Mutating an antibody Fv against polyhydroxyalkanoic acid synthase

The starting design was an antibody Fv that sat with both chains against a loop and neighbouring helices of polyhydroxyalkanoic acid synthase from Dyella monticola. All structures and outcomes described here were computed predictions, untested by experiment.

Target sequence: MPSIDIRRPHQLSSAEAHAVIDKVAARMREKFDVQTQWQNEALTFQRPGINGKIAINSDEIHVSAQLGMLLSPLKSMIEQEIRRKLDEHFG

Starting design: VH: EVKLLESGPGLVAPSESLSITCTISGFSLTNIVVSWIRQPPGKGLEWLGVIFFVEVKLFNSLFKSRLSITRDNSKSQVFLEMDSLQTDDTAMYYCAKLEEEPGFQYWGQGTSVTVSS VL: EIVMTQSPKFMSTSIGDRVNITCKATQNIEDYLTWYQQKPGQSPQALIFLASKRLTGVPARFTGSGSGTDFTLTINNVKSEDLADYFCLQNYSDTYTFGSGTKLEIK

Structure prediction before any mutation:
């Protein structure tokens, strides 16, 4: 199963990390039509064809996702967009 | 019942443009993914491109510079535009609906396009 | 680009035979492979998805196997209605790529 696994070190407070992830989530909803929901220190994003989450750990943000048949051809595009949005907020 | 129907010009002169319409019935277009595939006479299938439910698109790199794929949800239509046709663009052109299972499950019956002077 | 190499290109067989059609991918595509049947004058129809899962209504004599780069469609007890072209399709990443096709004739 095609998968996405991105780890970004961070020095943000919990509140700052939540704000960055909210912006990533908004872009994911806009471009890829996923539904997002916070569960503790992780944001889930999903629709038919993708199931993933963005977890806030003490020293890093960890994005993980699994892609089904419908969205597997978009793996590179989705991965690049997530990295791009994270890069905008982590210099 | 899901149906897809291609409508195209039949005959196109070399160097001219092709426009094909895929009309979908039995579904709301806002939740479907449509792909274009062609089959030259006596040959295999060539994937051209796909439009997803939110205007995200992918194209076969061999055709990308000549293709445009758009949709009109209110008419339940997807459009294929191809520029600068040559005789080797002669083919049966299909639209197909993608599913999570089993990929291209619903195909139109195809529309024949002949490029000839 | 992921290239799908299909063999044989052409096969002539008899009713009741067992037929194997193969697809090889240039890269690991896990099990993201679909087999299609295209009868003369018709649009393609899916038979097997995710390498080995039959669609509803597809006869059990059609089986798919393999993963990674090597895949096989097996037709057991071939029937006259199996006269068709057969194609594989990968949808793992980036694009969709069809195999070159196998024409199956029934003697």
């Amino acid at each position: 199963m095609p998968s996405i696994d991105i780890r970004r070190p961070h020095q943000l407070s919990s509140a700052e990390a939540h704000a960055v992830i909210d912006k990533v989530a908004a872009r994911m909803r806009e471009k890829f039509d996923v539904q997002t929901q916070w569960q503790n220190e992780a944001l889930t994003f999903q629709r038919p064809g993708i199931n993933g989450k963005i977890a806030i750990n003490s020293d890093e943000i960890h994005v993980s996702a699994q892609l089904g048949m419908l969205l597997s051809p978009l793996k590179s595009m989705i991965e690049q967009e997530i990295r791009r949005k994270l890069d905008e907020h982590f210099g | 019942e899901v149906k897809l129907l291609e409508s195209g010009p039949g005959l196109v002169a070399p160097s001219e443009s092709l426009s094909i319409t895929c009309t979908i019935s039995g579904f709301s277009l806002t939740n479907i993914v449509v792909s274009w595939i062609r089959q030259p006479p006596g040959k295999g299938l060539e994937w051209l491109g796909v439009i997803f439910f939110v205007e995200v698109k992918l194209f076969n790199s061999l055709f990308k510079s000549r293709l445009s794929i758009t949709r009109d949800n209110s008419k339940s239509q997807v459009f294929l535009e191809m520029d600068s046709l040559q005789t080797d663009d002669t083919a049966m052109y299909y639209c197909a609906k993608l599913e999570e299972e089993p990929g291209f499950q619903y195909w139109g019956q195809g529309t024949s396009v002949t490029v000839s002077s | 680009e992921i290239v799908m190499t299909q063999s044989p290109k052409f096969m002539s067989t008899s009713i009741g035979d067992r037929v194997n059609i193969t697809c090889k991918a240039t890269q690991n595509i896990e099990d993201y492979l679909t087999w299609y049947q295209q009868k003369p004058g018709q649009s393609p129809q899916a038979l097997i998805f995710l390498a080995s899962k039959r669609l509803t209504g597809v006869p059990a004599r059609f089986t798919g196997s393999g993963s990674g780069t090597d895949f096989t469609l097996t037709i057991n007890n071939v029937k006259s209605e199996d006269l068709a072209d057969y194609f594989c399709l990968q949808n793992y990443s980036d694009t969709y790529t069809f195999g070159s096709g196998t024409k199956l004739e029934i003697k």

Residues were numbered sequentially along each chain. Heavy-chain CDR-H2 lay against target K31 to D33, R47, L71, P73, L74 and M77, while heavy-chain V33 and E100 met target L70. The light chain covered target M1 and P2 and much of the stretch from L67 to P73.

1. With light-chain Y96M, predicted affinity for the target rose. The flexible methionine in CDR-L3 kept the tyrosine's contact with target P73. Light-chain Y32 and N91 gained hydrogen bonds to target S3 and S72, respectively, while contacts with target M1 disappeared, suggesting a favourable resettling of the light chain. The mutation was carried forward.

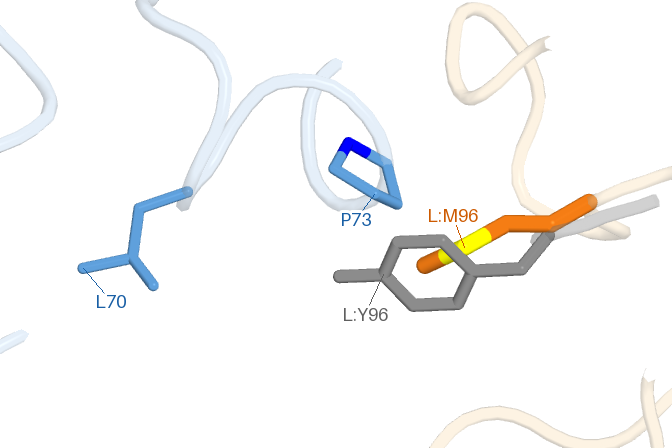
Light-chain Y96M is shown with the old side chain gray, the new one orange, and target L70 and P73 blue. In every panel, a dashed line is a polar contact in that particular model; a bond that most other predictions lack is treated as absent in the text.

2. The heavy-chain V56A variant was predicted to be a far worse binder than the running best. Alanine still touched target L74 and M77, but probably filled less of this hydrophobic surface than the branched valine, which was retained.

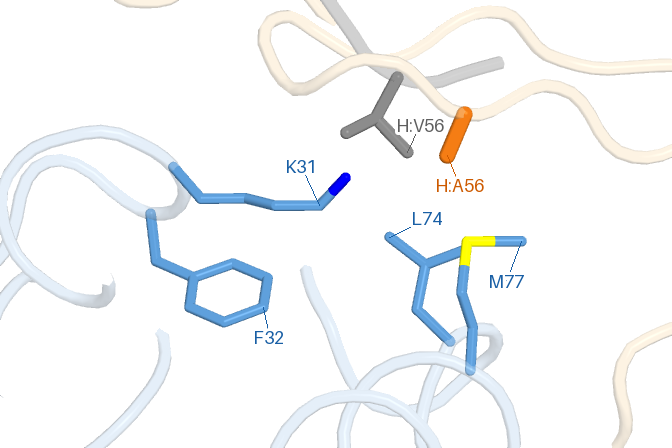
Heavy-chain V56A is shown with target K31, F32, L74 and M77.

3. It seemed that heavy-chain F52L/V54W left modelled affinity far lower. Leucine kept target L74 but lost L71, while tryptophan reached target F32, R47 and L71, where valine had only grazed K31 and D33. Either the missing ring or the added bulk could have been responsible, and both mutations were discarded.

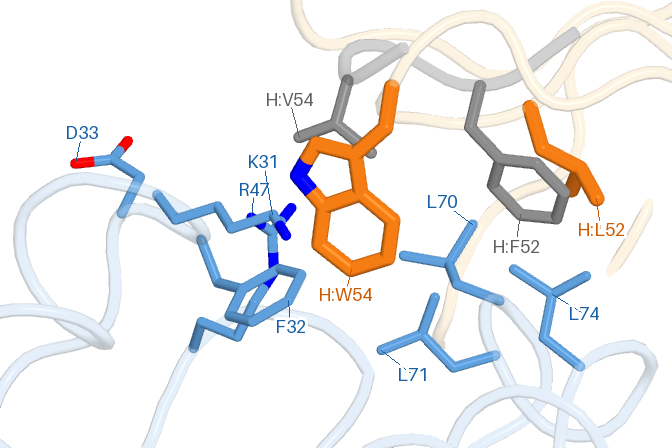
Heavy-chain F52L/V54W is shown with target F32, R47, L71 and L74.

4. Heavy-chain V54L with light-chain N91Q made the Fv bind better in the prediction. Leucine settled against target K31 and D33, perhaps through its longer reach. Glutamine kept the contact with target M69 and a backbone hydrogen bond to S72, but lost asparagine's other hydrogen bonds to them. Both mutations were carried forward, their contributions unresolved.

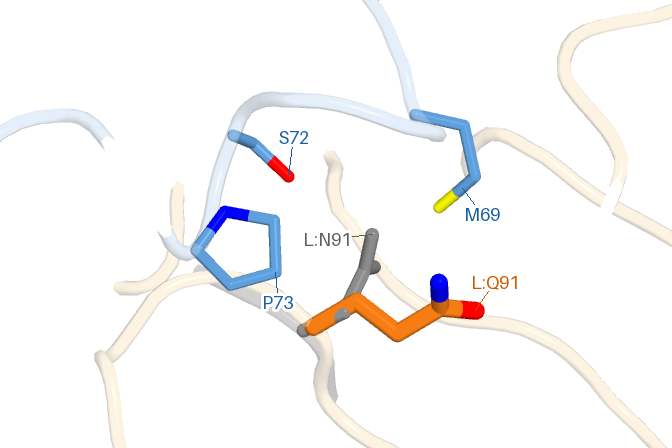
Light-chain N91Q is shown with target M69, S72 and P73.

5. What heavy-chain F53D with light-chain S93I did was lower predicted affinity. Phenylalanine had rested on target F32, D33, R47 and L71, whereas the short aspartate found no stable partner. That loss may have outweighed isoleucine's new contacts with target P2 and K75. Neither mutation was kept.

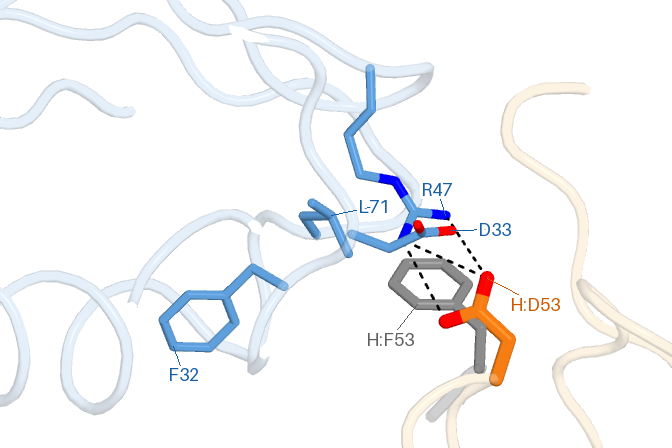
Heavy-chain F53D is shown with target F32, D33, R47 and L71.

6. When heavy-chain E99T was introduced, computed binding weakened. Both side chains only brushed target L70 from CDR-H3, and light-chain Y32 exchanged target G68 for P2. The contacts offered no clear explanation, and glutamate stayed.

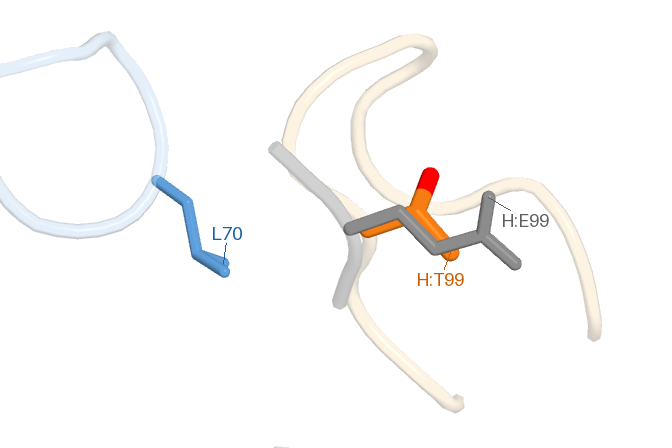
Heavy-chain E99T is shown with target L70.

7. With heavy-chain F53E/K57L and light-chain Y32I, predicted affinity stayed about where it was. Glutamate formed a salt bridge with target R47 but lay near the like-charged D33, effects that may have offset each other. Heavy-chain position 57 remained marginal to target M77. Isoleucine touched target P2 and M69, giving up tyrosine's contacts with G68 and S72 and its hydrogen bond to the L67 backbone. The running best stood.

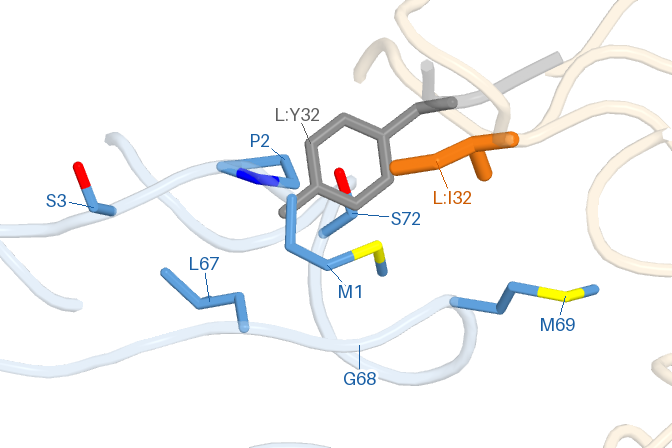
Light-chain Y32I is shown with target P2, L67, G68, M69 and S72.

8. The heavy-chain F52V/F53H/E100K variant was a far worse predicted binder than the running best. It replaced two phenylalanines that had met target L71 and reversed the charge of a glutamate that had hydrogen-bonded to the target backbone at M69 and L70. The complex could not be modelled reliably, so the new contacts were unknown. The variant was dropped.

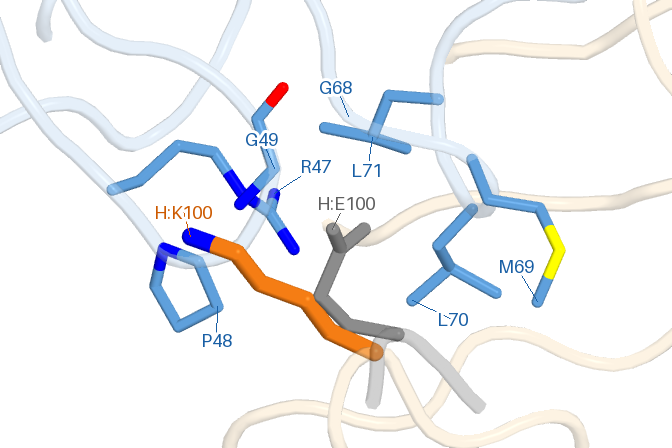
Heavy-chain E100K is shown with target G68, M69, L70 and L71.

9. Heavy-chain V33L appeared to leave computed affinity lower. This CDR-H1 position still met target L70, but heavy-chain E100 lost its contact with target G68 and its hydrogen bonds to the M69 and L70 backbone. The larger leucine may have nudged the loop away from the glutamate, and valine was retained.

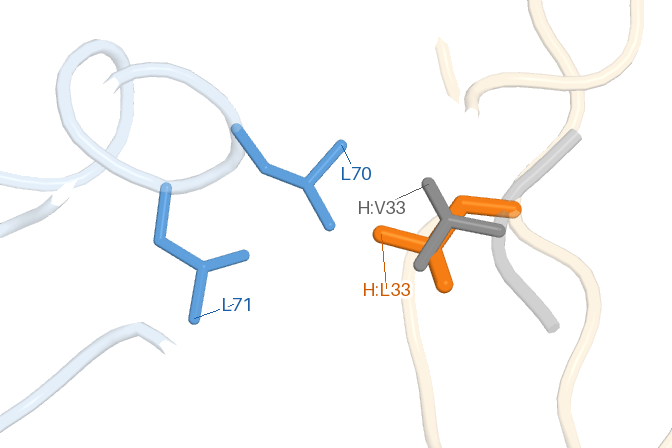
Heavy-chain V33L is shown with target L70 and L71.

10. Heavy-chain F52V/E99M made the Fv bind far worse in the model. Valine reached target L74 but not L71, and methionine, like glutamate, hardly met L70. Heavy-chain E100 lost its hydrogen bond to target M69, and heavy-chain L54 left target D33. As in step 3, losing the ring was a plausible but unisolated cause. The pair was rejected.

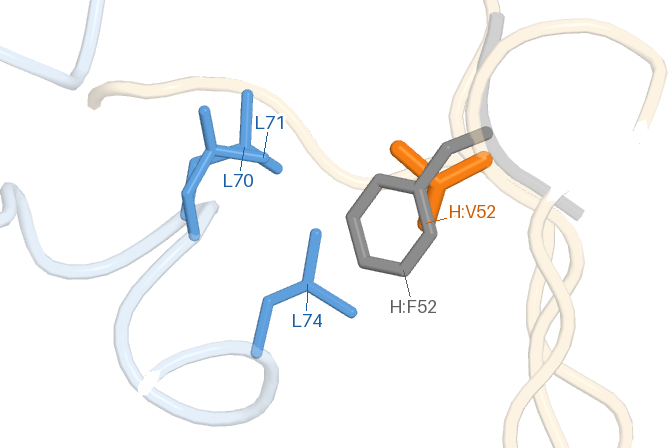
Heavy-chain F52V is shown with target L70, L71 and L74.

11. The effect of heavy-chain F52Y/L54K with light-chain Y32I was to raise predicted affinity. Tyrosine preserved the ring's contacts with target L71 and L74, and added packing against L70 and a hydrogen bond to its backbone. Lysine relinquished target K31 and D33. Isoleucine left the central loop for target P2, while light-chain E30 engaged target M1 and P2, and light-chain Q91 lost its bond to target S72. The new hydroxyl may have helped, although it was never tested alone. All three mutations were carried forward.

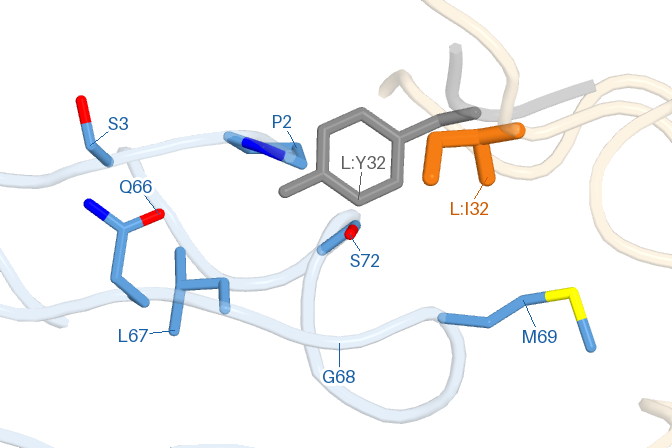
Light-chain Y32I is shown with target P2, L67, G68, M69 and S72.

12. When light-chain D94S was introduced, modelled binding stayed about the same. Both residues merely skirted target P73, consistent with a peripheral position, although light-chain I32 gained contact with target M69. The mutation was not kept.

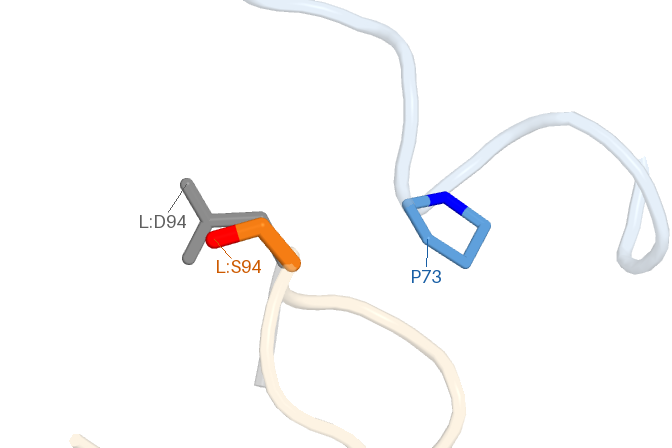
Light-chain D94S is shown with target P73.

13. With heavy-chain V56I, expected affinity remained roughly level. Isoleucine met target K31, F32, L74 and M77 just as valine had, suggesting room for an extra carbon but little benefit from it. Valine stayed.

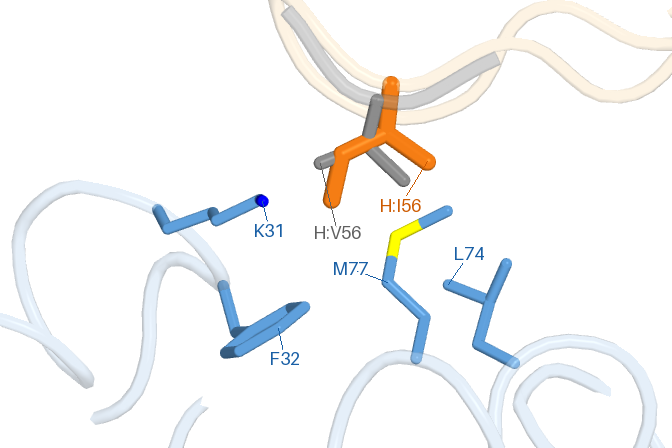
Heavy-chain V56I is shown with target K31, F32, L74 and M77.

14. The heavy-chain E99T variant was predicted to be about as good a binder as the running best. Threonine only grazed target M69 and L70 and was not adopted. The contrast with step 6 suggested that its effect depended on the surrounding sequence.

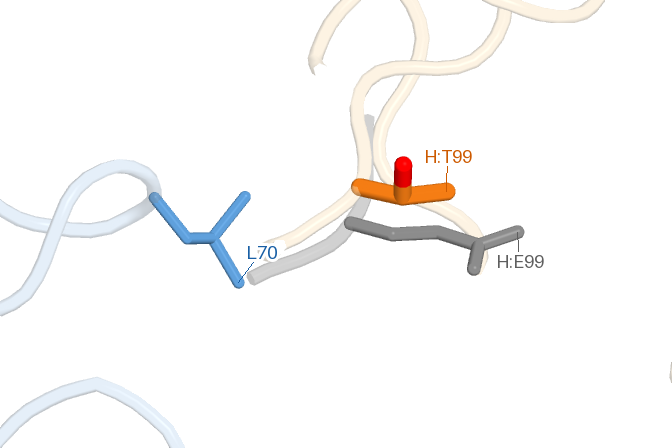
Heavy-chain E99T is shown with target L70.

15. It seemed that light-chain T95E left predicted affinity about where it was. Neither side chain engaged the target consistently, so the added charge presumably had no partner there. The running best was unchanged.

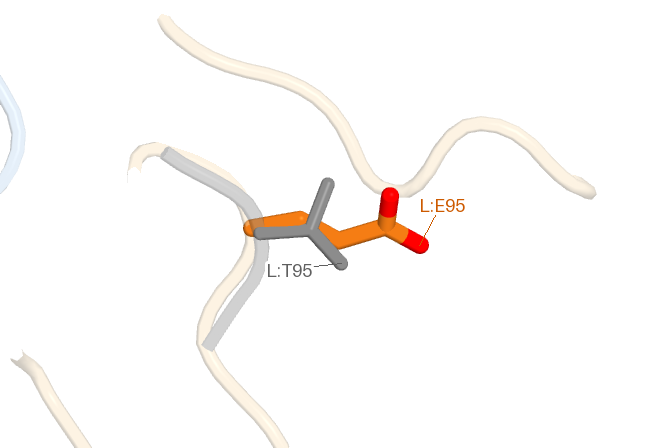
Light-chain T95E is shown, with no target residue near enough to draw.

16. Heavy-chain F53K/V56E with light-chain I32W made the Fv bind far worse in the prediction. Lysine formed a salt bridge with target D33, but sat near the positive R47 and lost F32 and L71. Glutamate lost target K31 and F32 and placed a charge against the hydrophobic L74 and M77. These changes probably outweighed tryptophan's broad contact with the target's N-terminus and central loop. None was kept.

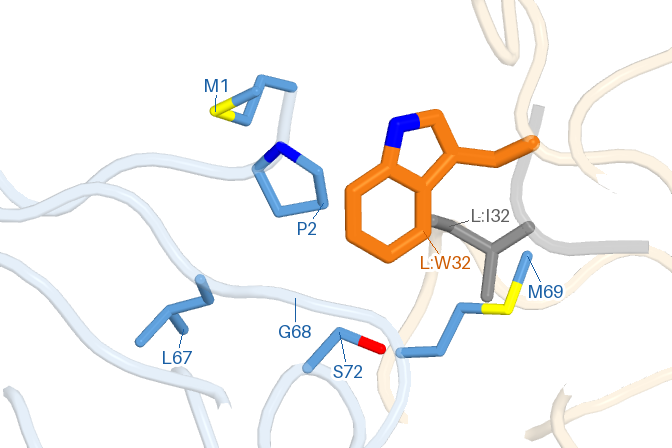
Light-chain I32W is shown with target M1, P2, L67, G68, M69 and S72.

The best design overall came from step 11 and was predicted to bind far better than the start, with a confidently modelled interface. Relative to the start, it carried heavy-chain F52Y/V54K and light-chain Y32I/N91Q/Y96M.

Final design: VH: EVKLLESGPGLVAPSESLSITCTISGFSLTNIVVSWIRQPPGKGLEWLGVIYFKEVKLFNSLFKSRLSITRDNSKSQVFLEMDSLQTDDTAMYYCAKLEEEPGFQYWGQGTSVTVSS VL: EIVMTQSPKFMSTSIGDRVNITCKATQNIEDILTWYQQKPGQSPQALIFLASKRLTGVPARFTGSGSGTDFTLTINNVKSEDLADYFCLQQYSDTMTFGSGTKLEIK

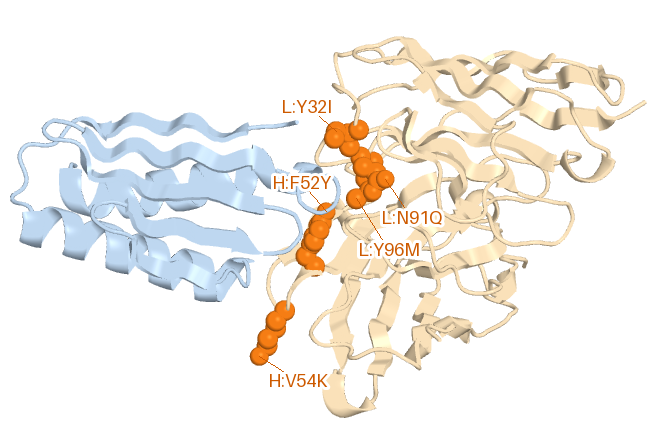
The final complex is shown with the target pale blue, the binder pale orange, and side chains differing from the start as orange spheres.

The predictions favoured a largely hydrophobic heavy-chain face over target F32, L70, L71, L74 and M77: an aromatic ring at 52, with tyrosine also bonding to the target backbone, phenylalanine at 53, and valine or isoleucine at 56, with heavy-chain L58 alongside. They also favoured a compact heavy-chain V33, and heavy-chain E100 hydrogen-bonded to the target loop. In the favoured light chain, M96 met target P73; F49, L50 and Q91 surrounded target M69; and E30, I32 and Y92 held the target's N-terminus. Light-chain positions 94 and 95 tolerated the substitutions tried.

The clearest changes to avoid were alanine at heavy-chain 56 and leucine at heavy-chain 33. Combined mutations also argued against aliphatic residues at heavy-chain 52, glutamate at 56 and lysine at 100. No variant with a charge at heavy-chain 53, which faced the oppositely charged target pair D33 and R47, improved predicted binding.